# An antibody Fv against peptide chain release factor 2

## The starting interface

The starting design was an antibody Fv whose heavy-chain loops and CDR-L3 lay along a helical face of peptide chain release factor 2 from an unclassified Colwellia. The target sequence may represent just one domain.

Target: MDDSDLDISICKGEYSHIGSVETGVKITHRATGITVSSLKKKSQYTNKVIAMELLEIELSKRLENNV

Starting design: VH: QVQLVQSGAEVKKPGSSVKVSCKASGGDDDDFVIGWVRQAPGQGLEWVGSVSSYFDYANYARKFQGRVTITADKSSNIAYMELTSLRFEDTAVYYCARLERPFDPEPMKLGPYYMDVWGQGTTVTVSS VL: QSALTQPPSASGSPGQSVTISCTGTYNDVFDRNEVSWYQQHAGKVPKLMIFENSKRPSGVPDRFSGSKSGNTASLTVSGLQAEDEADYYCSSSRGLNYRVVFGGGTKLTVL

Modelled complex:
């Protein structure tokens, strides 16, 4: 799973402050419409990692349900 | 750096249960992913299951479904593997290992897991 | 069960090169996943030698190299030394739910 399958948005996270870089990350998997977010980590970079992992977990649940 | 220290050797009877602990120390992150891998005498490595402390989410090899529970205590940085209804065939060394994965932010790609740090192993012997 | 097939043994003389193969059984399980390799000396814990098919962790000599083509990954040990005698395991992760698979292992003997 890579960038071409995903819509990625930056949003307000728990460490976002007025006038600073937003740290929250929201990812939508285009083919399934599954949307996940990660808001709790201090950096946008770490929230991207967490959001990607959450998306993988949600996709794996779909595969298990379809078997 | 990160170190994984496991609980001591266990001798168990058939039909009983064992719970092995794995304490992570020396890392900066309070979140971890731990996999459990066993090795019977003279045999290869066999994945048992894994747990994420952040998501409180575990997966198990099909062979162990229904007999294994893998948990994480984020506050203490300890992962646990409990195996029930023990059989002679469960005699093995049980390793915990930290699962890591590479991340490229541009283009965004999250790579597969690999086990970069291993615990010392816990010998579980099932005998009557 | 192992979805990754390795030869049970391999051998070479000091200074030679030896290649250990790791073959997957299904394209969607193996071909989309990257492979890692582990070395295990007798009585010792496994050690990561290769990740992402070909990358070496710090401290692993560059005479250990990895590659992957289609359903087959390879570990090559060049300039073979006595301390390379060990068991070698390939491993793959689907990257979809923390699941891990190991090959059956290859015992490398240095003659």
């Amino acid at each position: 799973m890579d960038d071409s399958d995903l819509d990625i948005s930056i949003c307000k996270g728990e460490y976002s402050h007025i006038g600073s870089v937003e740290t929250g990350v929201k990812i939508t998997h285009r083919a399934t419409g599954i949307t996940v977010s990660s808001l709790k980590k201090k950096s946008q970079y770490t929230n991207k990692v967490i959001a990607m992992e959450l998306l993988e977990i949600e996709l794996s649940k779909r595969l298990e349900n379809n078997v | 750096q990160v170190q994984l220290v496991q609980s001591g050797a266990e001798v168990k009877k058939p039909g009983s249960s064992v719970k092995v602990s794995c304490k992570a120390s020396g890392g900066d992150d309070d979140d971890f992913v731990i996999g459990w891998v066993r090795q019977a005498p003279g045999q290869g490595l066999e994945w048992v299951g894994s747990v994420s402390s952040y998501f409180d989410y575990a997966n198990y090899a099909r062979k162990f479904q229904g007999r294994v529970t893998i948990t994480a205590d984020k506050s203490s940085n300890i992962a646990y593997m409990e195996l029930t209804s023990l059989r002679f065939e469960d005699t093995a060394v049980y390793y915990c290992a930290r699962l890591e994965r590479p991340f490229d932010p541009e283009p965004m790609k999250l790579g597969p897991y690999y086990m970069d740090v291993w615990g010392q192993g816990t010998t579980v012997t099932v005998s009557s | 069960q192992s979805a990754l097939t390795q030869p049970p043994s391999a051998s070479g003389s000091p200074g030679q090169s030896v290649t250990i193969s790791c073959t997957g059984t299904y394209n969607d399980v193996f071909d989309r996943n990257e492979v890692s390799w582990y070395q295990q000396h007798a009585g010792k814990v496994p050690k990561l030698m290769i990740f992402e098919n070909s990358k070496r962790p710090s401290g692993v000599p560059d005479r250990f190299s990895g590659s992957k083509s289609g359903n087959t990954a390879s570990l090559t040990v060049s300039g073979l030394q006595a301390e390379d005698e060990a068991d070698y395991y390939c491993s793959s992760s689907r990257g979809l739910n923390y699941r891990v698979v190991f090959g059956g292992g290859t015992k490398l003997t240095v003659l």

Binder residues carry the prefix H: (heavy) or L: (light), and unprefixed residues belong to the target. Numbering is sequential along each chain. Every structure and every change in binding was computed, not measured.

CDR-H1 paired aspartates with Lys41, and CDR-H2 laid aromatic rings along the helix from Ile50 to Ile57. CDR-H3 covered Tyr45 through Glu56 and reached across to Asp3 and the strand residues Ile8 and Ile27, while CDR-L3 met Ile57 and Ser60. Each trial was built on and compared with the best design so far, called the template.

## CDR-H2 and the two CDR3 loops

Trial 1 made H:Y57G + L:R99K. H:Tyr57 had packed on Ile57, while L:Arg99 had no steady target contact. Following these mutations, predicted binding was reduced. The complex could not be modelled with confidence. Glycine removes a packing surface and loosens the backbone, a plausible cause, although the lysine may have contributed.

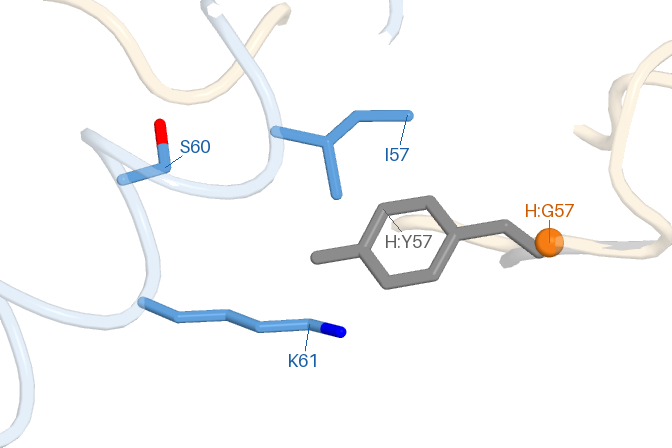
H:Y57G near Ile57, Ser60 and Lys61, with the old side chain gray, the new one orange and target residues blue. Here and below, any dashes link polar atoms that lie close in one sampled model; the text goes by what most predictions agree on, which may be fewer bonds.

Trial 2 made H:M108F + L:N97A. H:Met108 had packed on Ile8, Ile27, Lys48 and Met52, with a backbone hydrogen bond to Asp3, and L:Asn97 had rested on Ser60. The variant's predicted affinity was higher than the template's, and it became the new template. H:Phe108 lay on Lys48, Val49 and Met52, L:Ala97 met Ile57, and H:Tyr57 gained Lys61, though H:Tyr113 lost its hydrogen bond to Glu53. Both new side chains probably suited their largely nonpolar surroundings, but their contributions could not be separated.

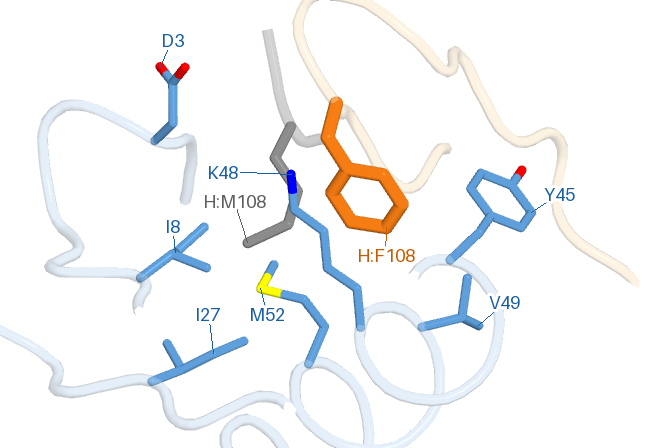
H:M108F among Asp3, Ile8, Ile27, Lys48, Val49 and Met52.

Trial 3 made H:Y57E + H:L110Y. H:Tyr57 had covered Ile57 and Lys61, and H:Leu110 had touched Met52. Afterwards, the complex was predicted to be far less stable. No reliable binding arrangement emerged. A carboxylate is a poor partner for isoleucine, and tyrosine may have been too bulky beside Met52.

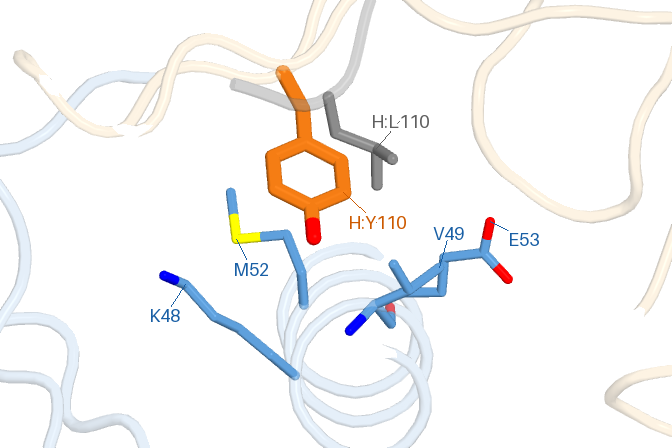
H:L110Y beside Val49, Met52 and Glu53.

Trial 4 made H:R101K + H:Y113G. H:Arg101 had formed a salt bridge with Glu56, which H:Tyr113 only grazed. The variant showed greatly reduced binding in the prediction. Its placement on the target was uncertain. Lysine keeps the charge but lacks arginine's broad hydrogen-bonding group, and glycine may have deprived CDR-H3 of internal support.

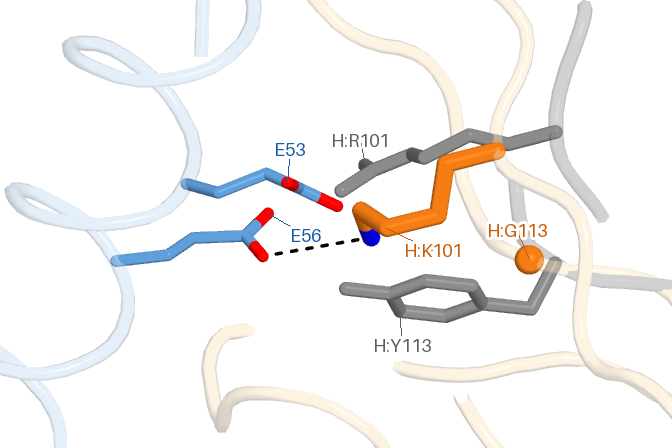
H:R101K + H:Y113G near Glu53 and Glu56.

## Along the helix, from Lys41 to Ser60

Trial 5 made H:Y54E + L:L96P. H:Tyr54 had packed on Lys41 and Ile50, and L:Leu96 on Glu56, Leu59 and Ser60. The pair was predicted to be strongly detrimental to binding. H:Glu54 merely brushed Lys41, without forming a salt bridge, and L:Pro96 retained only Ser60. Lost nonpolar packing at both sites was a likely explanation.

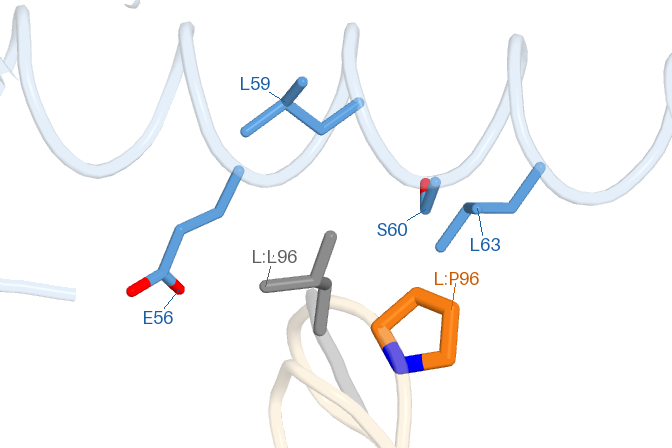
L:L96P beside Glu56, Leu59, Ser60 and Leu63.

Trial 6 made H:Y54W alone, enlarging the ring that sat on Lys41 and Ile50. Following this mutation, modelled binding was reduced. Tryptophan touched the same residues, while light-chain contacts shifted around Glu56 and Leu63. The local contacts did not explain the loss, though the larger ring may have nudged the whole Fv.

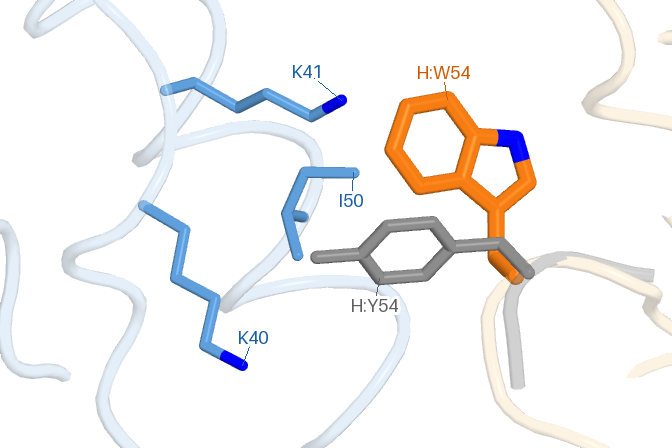
H:Y54W beside Lys40, Lys41 and Ile50.

Trial 7 made H:L110Y + L:L96K, replacing the leucine on Met52 and the leucine on Glu56, Leu59 and Ser60. Computed affinity was much lower than the template's. H:Tyr110 still met Met52, but L:Lys96, like proline before it, kept only Ser60. Both sites may have preferred leucine, although neither was tested alone.

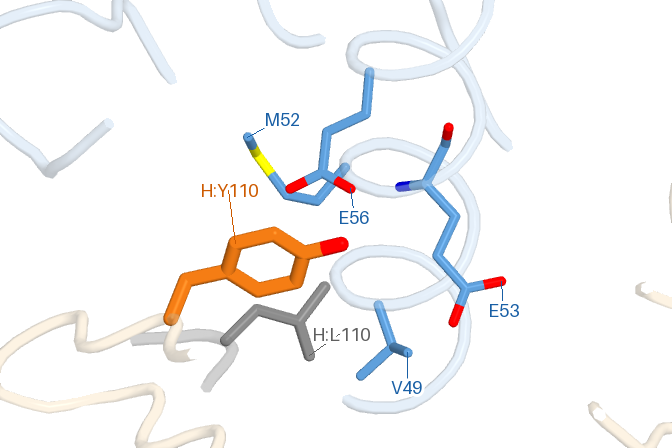
H:L110Y near Val49, Met52, Glu53 and Glu56.

## Around Ile57

Trial 8 made L:Y98T, replacing a ring that packed on Ile57. The resulting complex was predicted to be much less stable. Threonine made no lasting contact, L:Ala97 also left Ile57, and L:Phe30 left Leu63. The tyrosine apparently both covered Ile57 and helped seat its light-chain neighbours.

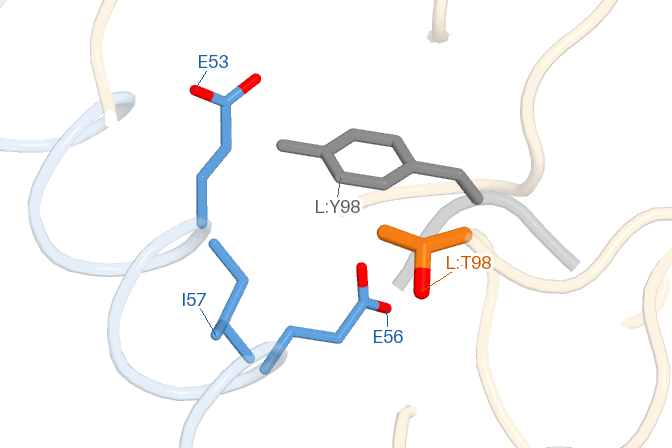
L:Y98T near Glu53, Glu56 and Ile57.

Trial 9 made H:D30N + H:F55L. H:Asp30 had no steady partner, whereas H:Phe55 spanned Ile50, Glu53, Leu54 and Ile57. The variant showed reduced predicted binding. H:Asn30 remained unengaged, H:Leu55 reached only Leu54, and L:Tyr98 lost Ile57. New polar contacts to Glu53 from H:Arg101 and H:Tyr113 seemingly could not make up for the lost packing.

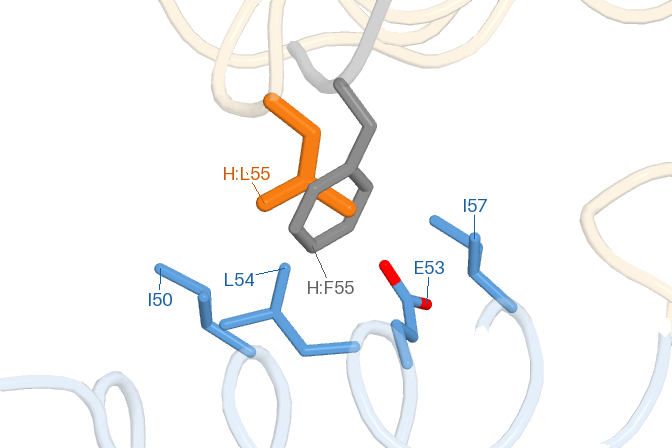
H:F55L against Ile50, Glu53, Leu54 and Ile57.

Trial 10 made H:F55A alone, cutting that same ring back to a methyl group. This was predicted to be severely detrimental to binding. The model gave no trustworthy complex. The order phenylalanine, leucine, alanine suggested that this patch rewarded broad hydrophobic coverage.

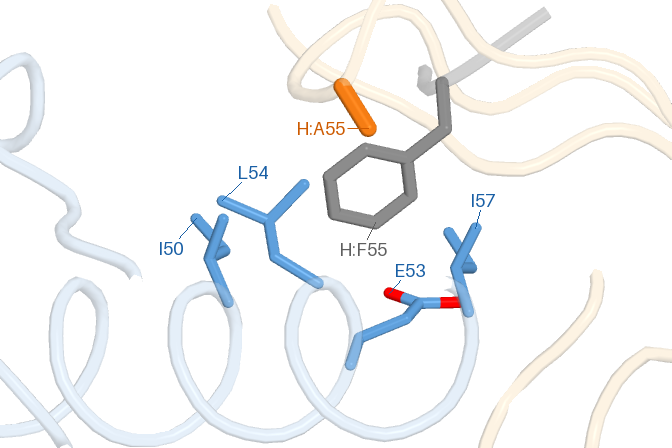
H:F55A facing Ile50, Glu53, Leu54 and Ile57.

Trial 11 made H:F108V + L:Y98I. H:Phe108 had packed on Lys48, Val49 and Met52, and L:Tyr98 on Ile57. Following these mutations, predicted binding fell sharply. The Fv found no convincing position. Both replacements were hydrophobic but short and β-branched, so may have lacked reach. Since L:Y98T alone had given a large predicted loss, valine was not necessarily responsible.

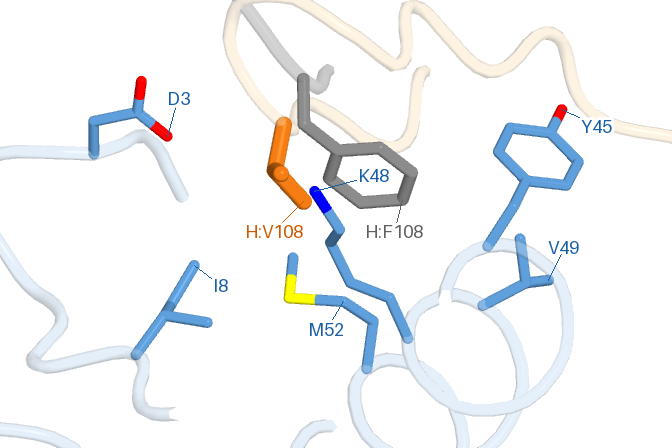
H:F108V near Asp3, Ile8, Lys48, Val49 and Met52.

## The tip of CDR-H3 and the CDR1 loops

Trial 12 made H:P105E + H:P107R. H:Pro105 had rested on Tyr45, and H:Pro107 had only skimmed Asp3. Predicted affinity was higher than the template's, and both mutations were carried forward. H:Glu105 kept Tyr45 and formed a salt bridge with Lys48. H:Arg107 made a backbone hydrogen bond to Asp3, and H:Phe108 gained Asp3 and Ile8. Charge pairing probably helped, as may replacing proline, which has no backbone NH to donate.

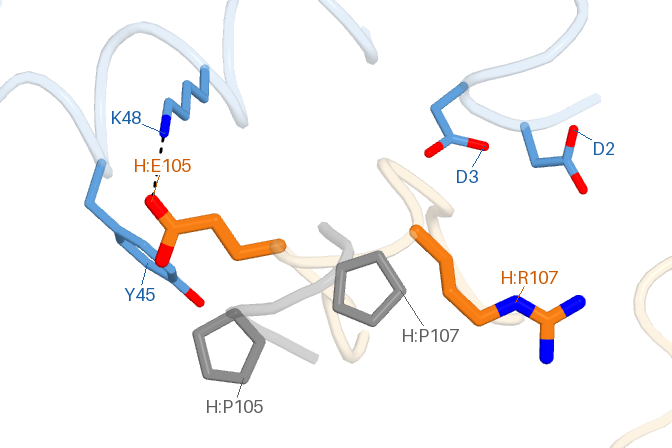
H:P105E + H:P107R beside Asp2, Asp3, Tyr45 and Lys48.

Trial 13 made L:N33K, at a position with no steady target contact. Following it, the complex was predicted to be more stable, and this variant became the template. The lysine did not engage the target either, but L:Phe30 gained a backbone hydrogen bond to Met1, and L:Ala97 packed on Glu56 and Ile57. The effect seemed indirect, perhaps through loop positioning or longer-range attraction to acidic residues.

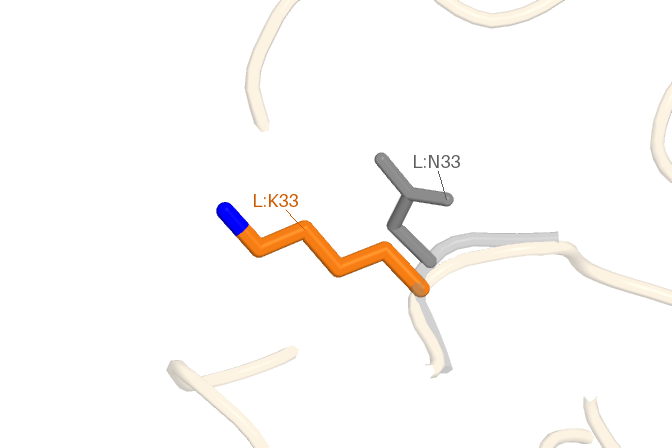
L:N33K, with no target residue close enough to be drawn.

Trial 14 made H:N59Q + H:F103L. H:Asn59 had lightly touched Glu64, while H:Phe103 covered Tyr45, Lys48, Val49 and Met52. The variant showed much poorer modelled binding. H:Gln59 had no steady partner. H:Leu103 gained a backbone hydrogen bond to Tyr45 but lost Met52, and H:Glu105 stopped packing on Lys48. The smaller side chain may have filled this site less well, though the contact changes were modest for so large a drop.

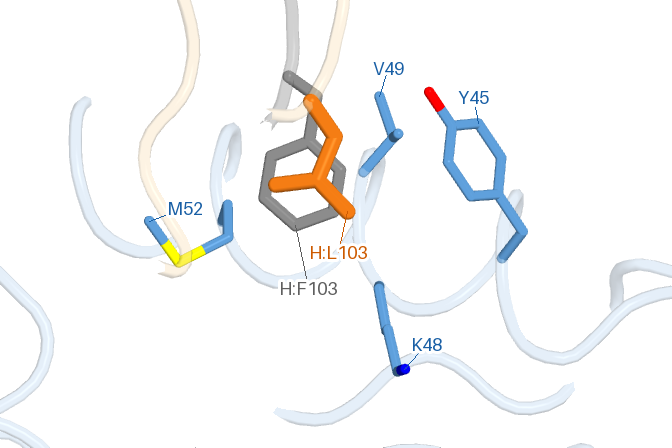
H:F103L against Tyr45, Lys48, Val49 and Met52.

Trial 15 made H:D29V + H:F108N. H:Asp29 by now barely reached Lys41, and H:Phe108 packed on Asp3, Ile8, Ile27, Lys48 and Met52. The pair was predicted to be roughly neutral for binding, and the template was kept. H:Val29 had no steady contact. H:Asn108 hydrogen-bonded to Asp3 and Lys48 and still touched Ile8, while H:Glu105 lost its salt bridge. Hydrogen bonds at the site's polar rim may have offset the lost contacts, so a ring was apparently not essential here.

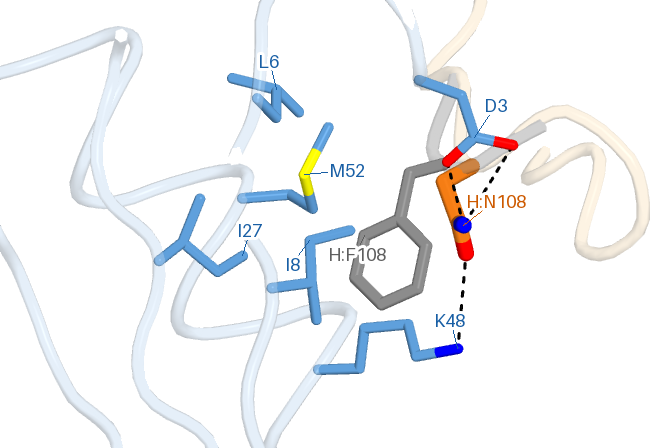
H:F108N among Asp3, Ile8, Ile27, Lys48 and Met52.

## The CDR3 loops from Tyr45 to Ser60

Trial 16 made H:R107Q + L:A97L. H:Arg107 had bonded to Asp3 through its backbone, while L:Ala97 packed on Glu56 and Ile57 and made a backbone hydrogen bond to Ser60. Following these mutations, computed binding was reduced. H:Gln107 preserved the Asp3 bond. L:Leu97 kept its packing but lost the Ser60 bond, and L:Phe30 released Met1. Leucine may have crowded the light chain, or the positive charge near Asp3 may have mattered.

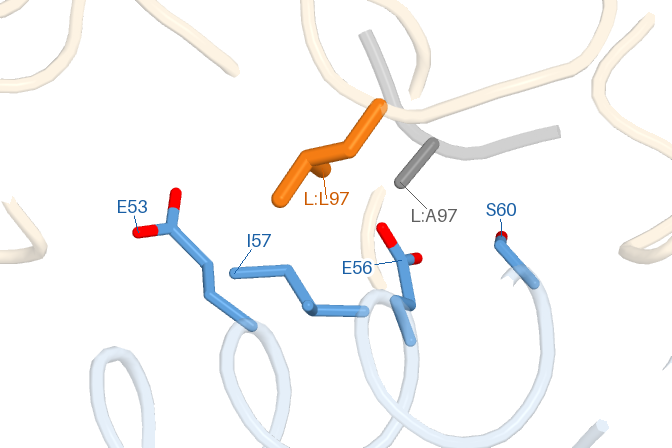
L:A97L beside Glu53, Glu56, Ile57 and Ser60.

Trial 17 made H:F103V + H:L110M. H:Phe103 had spanned Tyr45, Lys48, Val49 and Met52, and H:Leu110 had packed on Met52, Glu53 and Glu56. Predicted affinity was lower than the template's. H:Val103 held only Tyr45, H:Met110 lay on Val49 and Met52, and both the H:Glu105 salt bridge and the H:Arg107 backbone bond disappeared. Methionine may have partly filled the vacated space, which could explain a milder loss than in trial 14.

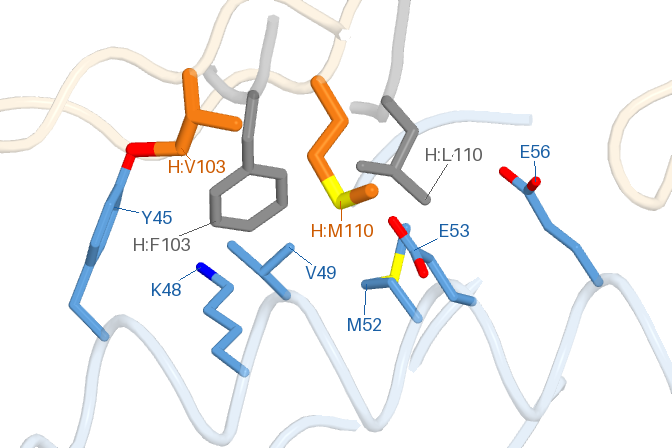
H:F103V + H:L110M near Tyr45, Lys48, Val49, Met52, Glu53 and Glu56.

Trial 18 made H:R101A, replacing the arginine paired with Glu56. Afterwards, the complex was predicted to be less stable. Alanine had no steady contact, and H:Phe103 lost Met52. The salt bridge thus appeared useful. The steeper fall in trial 4 hinted that H:Y113G had carried its own cost, although the templates differed.

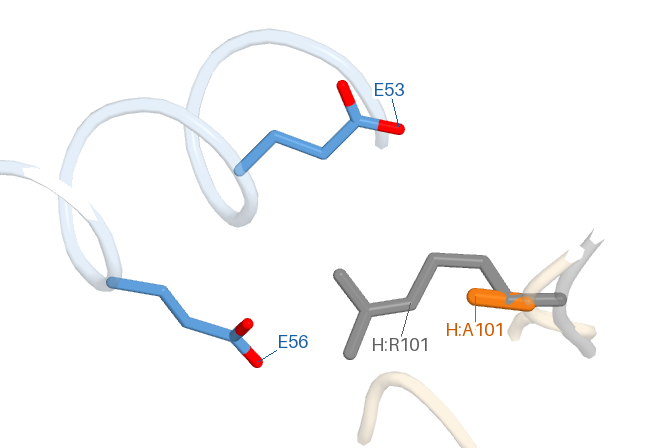
H:R101A near Glu53 and Glu56.

## What the target wants from a binder

The best design came from trial 13 and carried H:P105E + H:P107R + H:M108F + L:N33K + L:N97A. It was predicted to bind far better than the start, with moderate confidence in the modelled interface.

Final design: VH: QVQLVQSGAEVKKPGSSVKVSCKASGGDDDDFVIGWVRQAPGQGLEWVGSVSSYFDYANYARKFQGRVTITADKSSNIAYMELTSLRFEDTAVYYCARLERPFDEERFKLGPYYMDVWGQGTTVTVSS VL: QSALTQPPSASGSPGQSVTISCTGTYNDVFDRKEVSWYQQHAGKVPKLMIFENSKRPSGVPDRFSGSKSGNTASLTVSGLQAEDEADYYCSSSRGLAYRVVFGGGTKLTVL

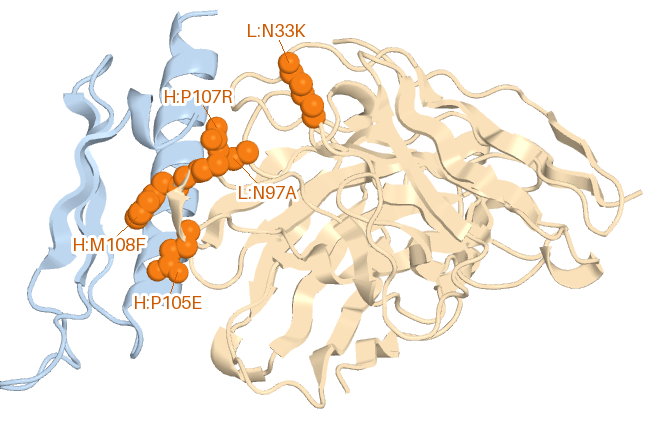
The final complex, with the target pale blue, the binder pale orange and side chains that differ from the start as orange spheres.

The predictions favored aromatic coverage of the helix: H:Phe55 from Ile50 to Ile57, L:Tyr98 on Ile57, and H:Tyr54 on Lys41 and Ile50. They also leaned toward H:Tyr57, H:Phe103 and leucines at H:110 and L:96, though that evidence came only from paired mutations. H:108 appeared more adaptable, accepting phenylalanine for packing or asparagine for hydrogen bonding.

Around this core, the predictions favored matched charges, with H:Arg101 opposite Glu56 and H:Glu105 opposite Lys48. The preferred design also had a non-proline H:107 bonding to Asp3, a small L:97 close to the helix, and lysine at L:33 just outside the interface.

What they disfavored was shrinking the rings at H:55 and L:98, enlarging H:54 to tryptophan, or removing the arginine at H:101. Less certainly, they argued against tyrosine at H:110 and against charged side chains in place of the packing residues at H:54, H:57 and L:96.